The target was a bacterial transcriptional regulator of the XRE family, or possibly one domain of it: MQSVIYSHFNELRRKKSLSENRDISVRAVARETNMTLGTVQRVANSETVGSVRIQTLEALCRYFGVGVGELIEYREDEVK

The starting binder was a nanobody (VHH): DVQLVESGGGVVQPGGSLRLSCVASGYDFRYYDYGWYRQAPGKEREKVAHISGVGYTTYADSAKGRFTISRDESKNTVYLQMNSLRPEDTAAYYCRALRPLLGEDYWGQGTLVTVSS

Structure prediction before any mutation:
Amino acid sequence: MQSVIYSHFNELRRKKSLSENRDISVRAVARETNMTLGTVQRVANSETVGSVRIQTLEALCRYFGVGVGELIEYREDEVK
Amino acid sequence: DVQLVESGGGVVQPGGSLRLSCVASGYDFRYYDYGWYRQAPGKEREKVAHISGVGYTTYADSAKGRFTISRDESKNTVYLQMNSLRPEDTAAYYCRALRPLLGEDYWGQGTLVTVSS
């Protein structure tokens, strides 16, 4: 069984870190968005991102300055 | 494209206050970071304050405790409240809007602030 929703959170986090010339950890994202660490971790994991609230995804889109399609991706992949 | 129009600059005595406004036009005001920068004659442009799309703020040391950046999404406007102004705050002040992960970076034309007795 595979996830049909994939998270690009870690890619965006790494890009933001490079853009700002600082290390932006998952904990830093939580602090800067006023979210719990657990909430941010669930967004970072493709197996759990589908269970987060839509409002959480929107806030992270605002944080990264991207659209939802840059943050998550629907995939119709075969079972591997 | 984002267009930015600053206003609210002027001449004020030391210890006074001014509020700068930056009206943004374009798509998706909510998804941009905004900053205020300043440039005094003969000096490099420097960051004063920054506010993220989720409202997280940071300040240059020279502004902390005296200046407050804020955003009002209903008016597509970013503010800089400047209190306890000093002569060394005299500069042109610029609004900046950015989404660096999408390669977007926009500047306003600036508004002049003069602090003199």

The site combined helical target residues, including Leu12, Lys15, Lys16, Glu20, Glu32, Glu58 and Cys61 through Phe64, with the loop residues Arg22, Gly65 and Val66. Residues are numbered sequentially along each chain, without an antibody numbering scheme. All structures and changes in binding described here were computed, and none was measured.

In the starting model, the binder's CDR1 placed Arg30 in a salt bridge with target Glu58, Tyr31 against Cys61 and Arg62, and Asp33 near the like-charged Glu20. In CDR2, Val54 lay against target Thr33, Ala59, Arg62 and Tyr63, and Tyr56 against Glu32. CDR3 covered the target around Gly65 and Val66 with Arg99, Leu101 and Leu102, while framework Glu73 paired with target Arg62. Each variant carried one replacement in the running best, which at first was this design.

With p.Gly53Asp in CDR2, predicted affinity fell sharply. The glycine had only grazed target Arg62, and the variant could not be placed on the target with confidence. An acid near an arginine might look attractive, but with no reliable pose, the reason for the loss remained open.

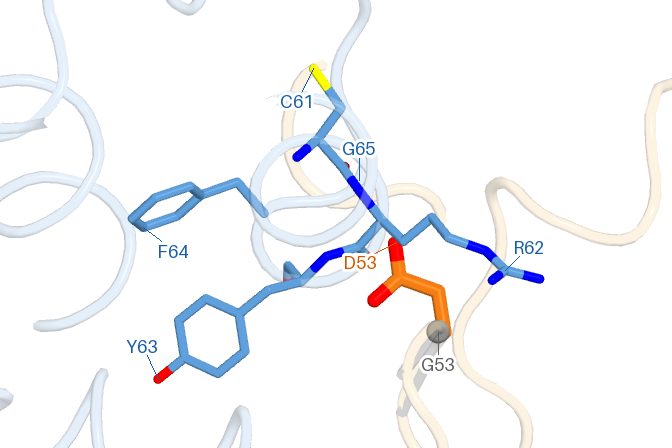
The p.Gly53Asp variant is laid onto the earlier design's pose beside target Cys61 through Gly65, with the old side chain gray, the new one orange and target residues blue. The close-ups each come from a single predicted structure, whose polar contacts are dashed; the description keeps to bonds found in a majority of the models.

The CDR3 replacement p.Leu101Ile raised predicted affinity and became the running best. Isoleucine kept leucine's contacts with target Leu12, Lys15, Lys16, Phe64 and Val66, a patch of hydrophobic groups and lysines whose long stems also offer nonpolar surface. Elsewhere, binder Asp33 gained a salt bridge to Lys16 and Pro100 reached Ser19. Moving the side chain's branch closer to the backbone may have seated the loop better.

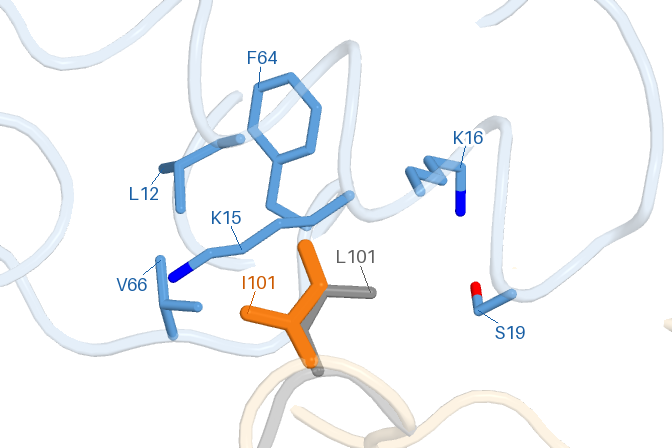
Replacement p.Leu101Ile is shown with target Leu12, Lys15, Lys16, Ser19, Phe64 and Val66.

The variant carrying p.Val54Trp in CDR2 was a poorer predicted binder. Tryptophan retained valine's neighbours and added hydrogen bonds to the backbone of target Glu32 and Thr33. However, hydrogen bonds from binder Tyr31 to Glu58 and from the Gly53 backbone to Arg62 disappeared, and binder Arg30 came near the like-charged Arg62. The large ring probably made its own contacts at the expense of others.

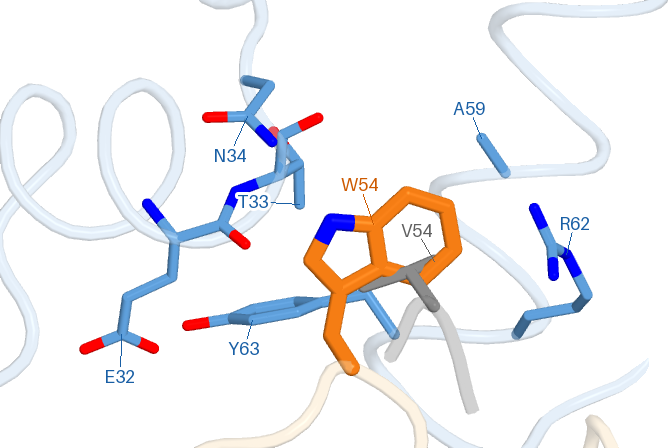
Replacement p.Val54Trp is shown with target Glu32, Thr33, Asn34, Ala59, Arg62 and Tyr63.

Predicted affinity was lower with p.Tyr56Asp, also in CDR2. Tyrosine had rested against target Glu32, and aspartate still touched that residue but brought a negative charge up to it. Repulsion between the carboxylates, along with the loss of the ring's broad surface, was a plausible cause.

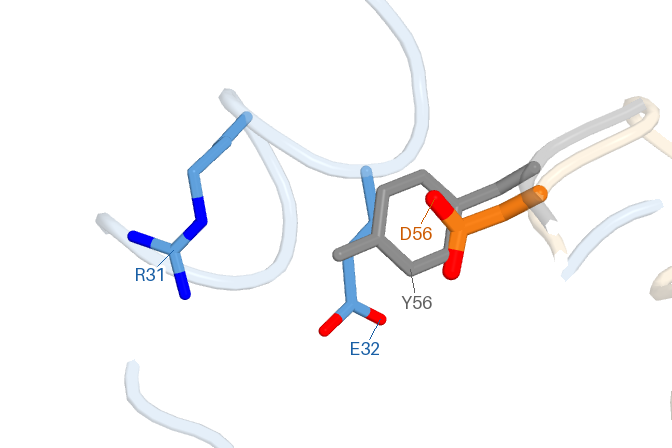
Replacement p.Tyr56Asp is shown with target Arg31 and Glu32.

The p.Gly53Thr variant was predicted to bind more tightly, and it became the running best, with Ile101 retained. Glycine had offered a backbone hydrogen bond to target Arg62, whereas threonine bonded to the backbone of both Arg62 and Tyr63. A small hydroxyl side chain suits a helix end, where backbone groups often lack partners, and this may have explained the gain.

The surrounding contacts shifted too. Binder Val54 traded target Thr33 for Glu32, Tyr56 met Arg22, and Arg30 approached Arg62. The Tyr31 hydrogen bond to Glu58 and the Asp33 salt bridge to Lys16 were lost, so the net gain came with apparent costs.

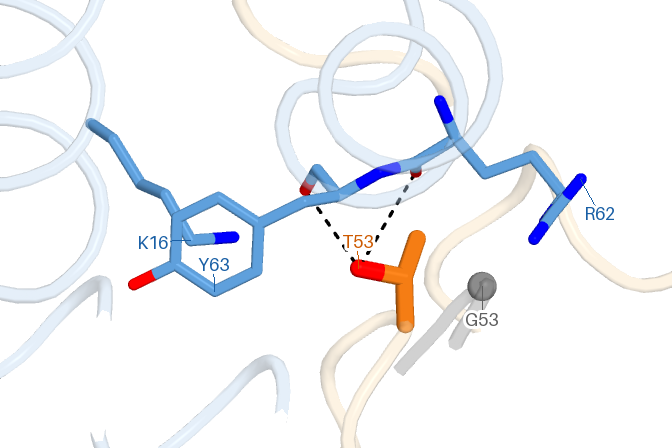
Replacement p.Gly53Thr is shown with target Lys16, Arg62 and Tyr63.

At the adjacent CDR2 position, p.Ser52Trp gave a much poorer predicted binder. Serine had only brushed target Lys16 and Glu20, while tryptophan pressed against Glu20. Binder Arg30 gained a salt bridge to Glu58 and Arg99 a hydrogen bond to the Gly65 backbone, but Val54 left Glu32. A bulky, largely nonpolar group probably fitted badly beside these charged residues.

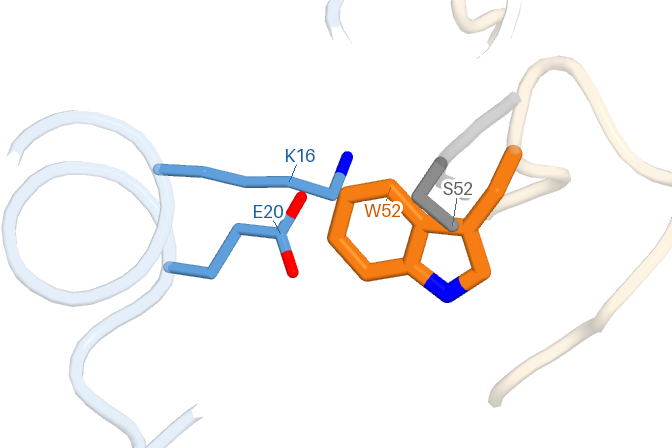
Replacement p.Ser52Trp is shown with target Lys16 and Glu20.

Predicted affinity dropped steeply with p.Arg99Asn in CDR3. Arginine had lain against target Gly65, where the absence of a side chain allows a close approach to the backbone. The shorter, neutral asparagine may have lacked the reach, although the variant had no trustworthy pose in which to check this.

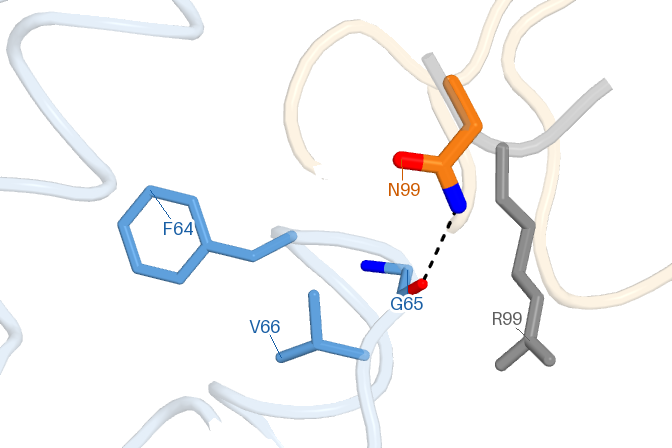
Replacement p.Arg99Asn is shown with target Phe64, Gly65 and Val66.

In CDR1, p.Tyr31Arg produced a variant predicted to bind far more weakly. The tyrosine had covered target Cys61 and Arg62, whereas arginine touched only Arg62. A flexible, charged side chain was probably a poor substitute for a flat ring over the cysteine and the stem of the target's arginine.

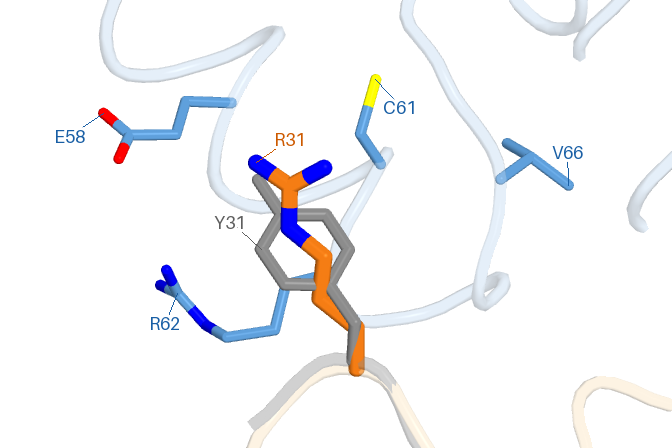
Replacement p.Tyr31Arg is shown with target Glu58, Cys61, Arg62 and Val66.

Next door, p.Arg30Tyr lowered predicted affinity. Tyrosine kept the contact with target Arg62 and removed the pairing of like charges, which might have been expected to help. Binder Tyr31 reached Gly65, Arg99 exchanged its packing there for a hydrogen bond to the Gly65 backbone, and Val54 lost Glu32. The rearrangement may have cost more than the relief of repulsion was worth.

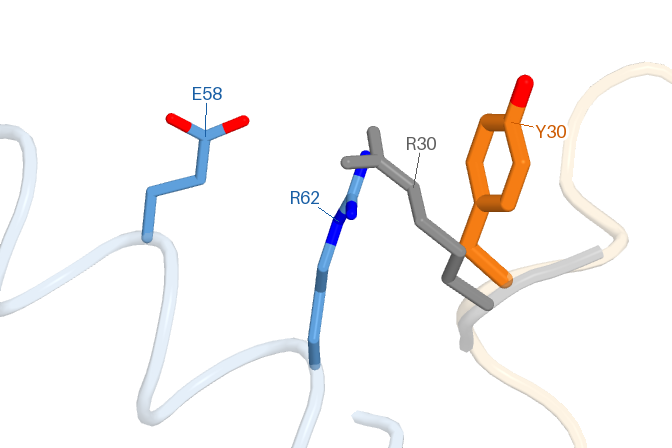
Replacement p.Arg30Tyr is shown with target Glu58 and Arg62.

For p.Ser52Ile, predicted affinity was much lower. Like tryptophan, isoleucine turned serine's light touch into packing against target Glu20, and binder Val54 again lost Glu32. New contacts from Tyr56 to Glu32 and from Pro100 to Ser19 did not compensate. Both replacements suggested that nonpolar bulk was unwelcome here, perhaps because it screened the glutamate from water without offering it a partner.

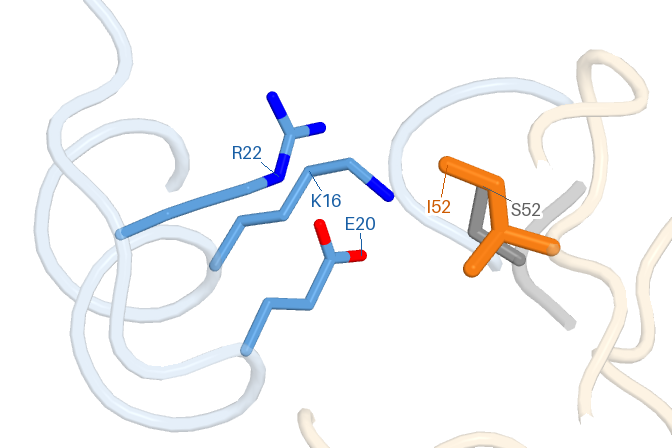
Replacement p.Ser52Ile is shown with target Lys16, Glu20 and Arg22.

The CDR3 replacement p.Leu102Arg caused a large fall in predicted affinity. Leucine had sat against target Val66 and Glu70. Arginine could in principle pair with the glutamate, but no dependable pose emerged, which hinted that nonpolar contact with the valine mattered more.

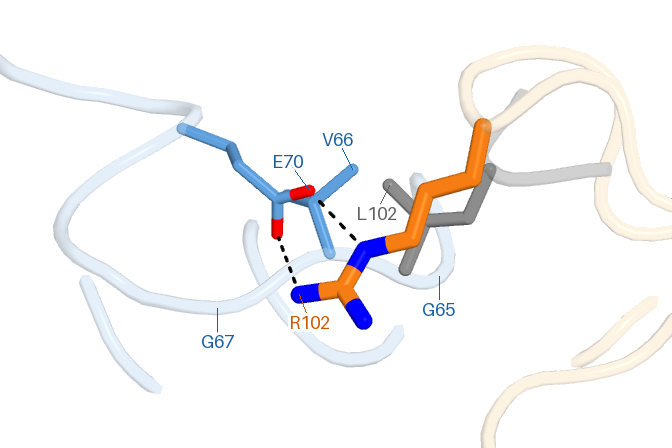
Replacement p.Leu102Arg is shown with target Gly65, Val66, Gly67 and Glu70.

With the opposite charge, p.Leu102Asp was a far poorer predicted binder than the running best. Its placement was again uncertain, so no new contacts could be read. Aspartate would offer little nonpolar surface to target Val66 and could repel Glu70.

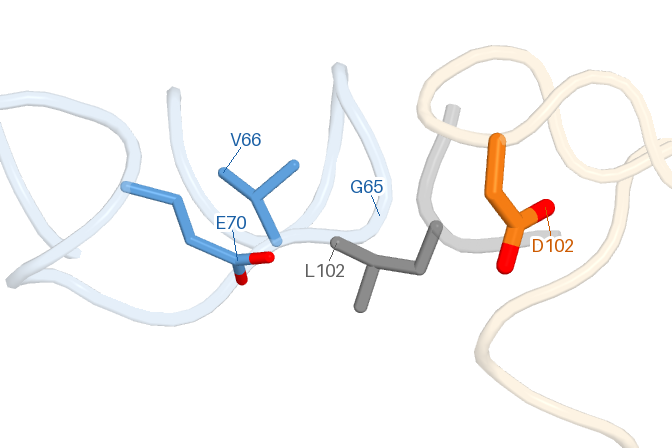
Replacement p.Leu102Asp is shown with target Gly65, Val66 and Glu70.

Back in CDR1, predicted affinity fell a long way with p.Arg30Phe. Phenylalanine lay against target Arg62 as tyrosine had. Binder Val54 again lost Glu32 and Arg99 again switched from packing to a hydrogen bond at Gly65, while Pro100 gained Ser19. Both rings may have disturbed a fit that the flexible arginine allowed, but the contacts did not explain why phenylalanine cost more.

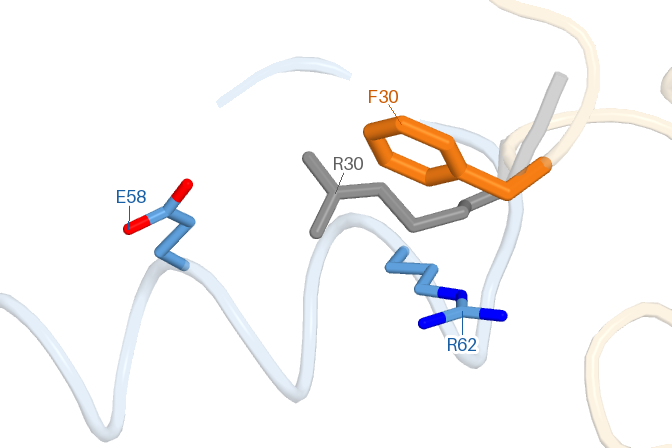
Replacement p.Arg30Phe is shown with target Glu58 and Arg62.

Much weaker binding was predicted for p.Ile101Tyr in CDR3. Tyrosine kept target Leu12, Lys15 and Val66 but gave up Lys16 and Phe64, reaching Glu70 instead. Binder Arg99 gained a hydrogen bond to the Gly65 backbone. The ring seemed too long or too rigid for the spot that both leucine and isoleucine had occupied.

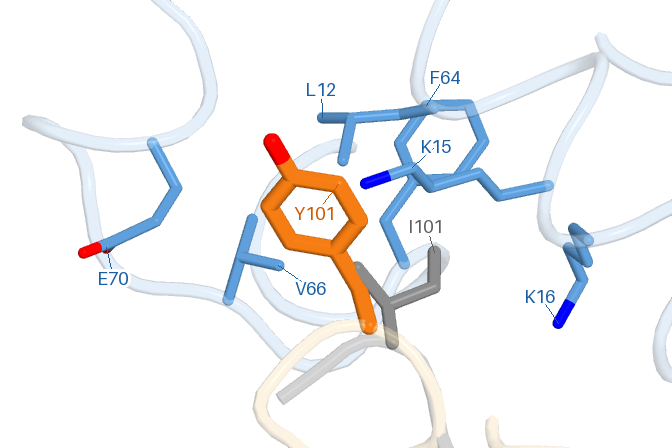
Replacement p.Ile101Tyr is shown with target Leu12, Lys15, Lys16, Phe64, Val66 and Glu70.

In CDR2, p.Thr53Ala left predicted affinity far below that of the running best. Alanine touched target Arg62 and bonded to it through its own backbone, but threonine's hydrogen bonds to the Arg62 and Tyr63 backbone were gone. Binder Arg30 swapped its packing and like-charge contact at Arg62 for a backbone hydrogen bond, Glu73 formed a salt bridge with Arg62, and Tyr56 replaced Val54 at Glu32. That these changes fell so short supported the inference that threonine's hydroxyl mattered.

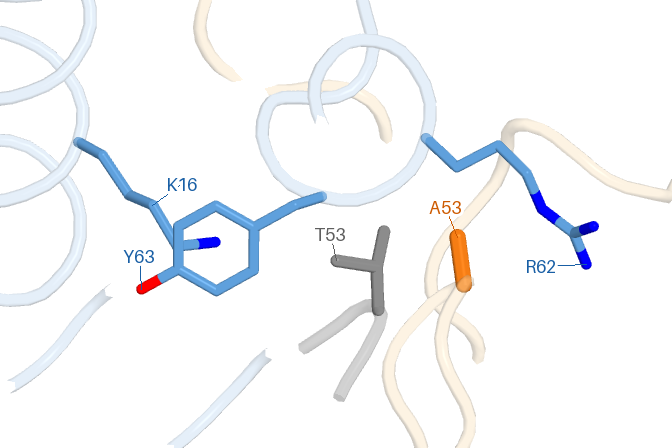
Replacement p.Thr53Ala is shown with target Lys16, Arg62 and Tyr63.

Predicted affinity was essentially unchanged by p.Leu102Met, and the running best kept its leucine. Methionine made the same contacts with target Val66 and Glu70. The position appeared to accept a different shape when the side chain stayed nonpolar and similar in size.

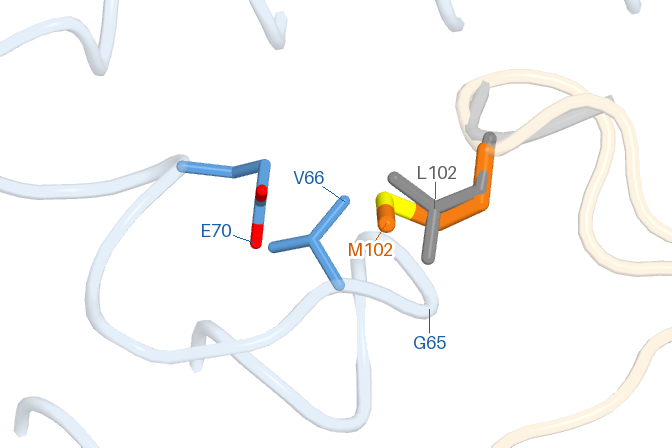
Replacement p.Leu102Met is shown with target Gly65, Val66 and Glu70.

The p.Leu102Glu variant was predicted to bind much more weakly. Glutamate is close to methionine in length, yet like arginine and aspartate it yielded no reliable pose. Charge of either sign, more than length, was the likely problem beside target Val66.

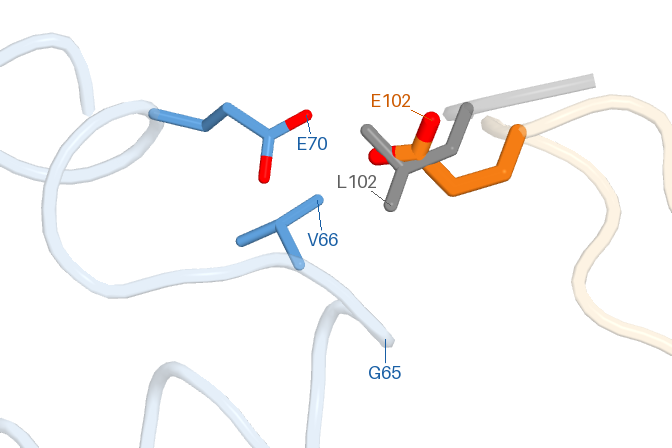
Replacement p.Leu102Glu is shown with target Gly65, Val66 and Glu70.

With p.Tyr31Glu in CDR1, predicted affinity fell. Glutamate kept the contact with target Arg62 but lost Cys61, as arginine had. The smaller penalty could have reflected a more compatible charge beside Arg62, although no salt bridge appeared. Neither charge made up for the ring.

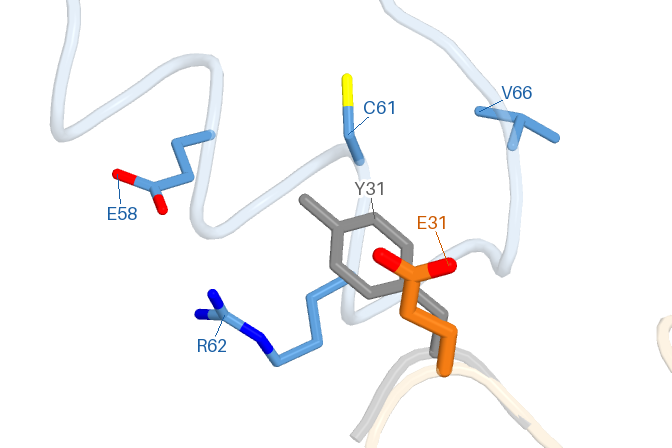
Replacement p.Tyr31Glu is shown with target Glu58, Cys61, Arg62 and Val66.

The best design overall carried p.Leu101Ile and p.Gly53Thr. Its predicted affinity was much higher than that of the starting nanobody, and its interface was modelled with confidence.

Its sequence was: DVQLVESGGGVVQPGGSLRLSCVASGYDFRYYDYGWYRQAPGKEREKVAHISTVGYTTYADSAKGRFTISRDESKNTVYLQMNSLRPEDTAAYYCRALRPILGEDYWGQGTLVTVSS

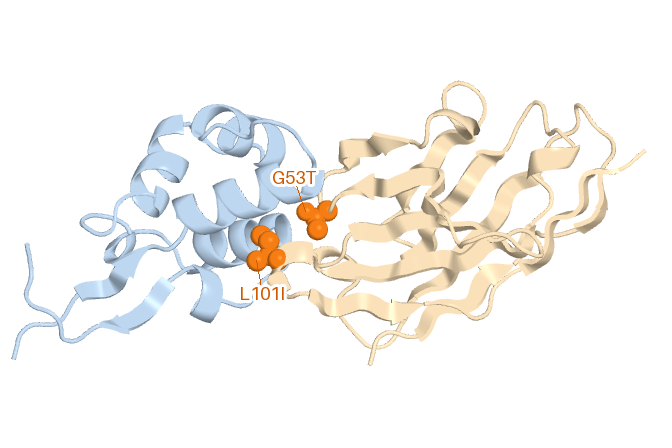
The whole final complex is shown with the target pale blue, the binder pale orange and the side chains that differ from the start as orange spheres.

Against this target, the predictions favored a compact hydrophobic pair in CDR3. Binder position 101 did best with isoleucine against target Leu12, Lys15, Lys16, Phe64 and Val66, and position 102 with leucine or methionine against Val66 and Glu70. In CDR2 they favored threonine at 53, bonded to the backbone of target Arg62 and Tyr63, flanked by a small serine at 52 and valine at 54. They also favored keeping Tyr31 over target Cys61 and Arg62, Tyr56 near Arg22 and Glu32, Arg99 against Gly65, and Arg30 despite its like-charged neighbour Arg62.

The replacements to avoid, by the same predictions, were charges at 31 or 102, acids at 53 or 56, added bulk at 52 or 54, aromatic rings at 30 or 101, and shorter side chains in place of Thr53 or Arg99. Extra contacts often accompanied lower predicted affinity, and what the models favored was modestly sized side chains matched to the chemistry of the target surface beneath them.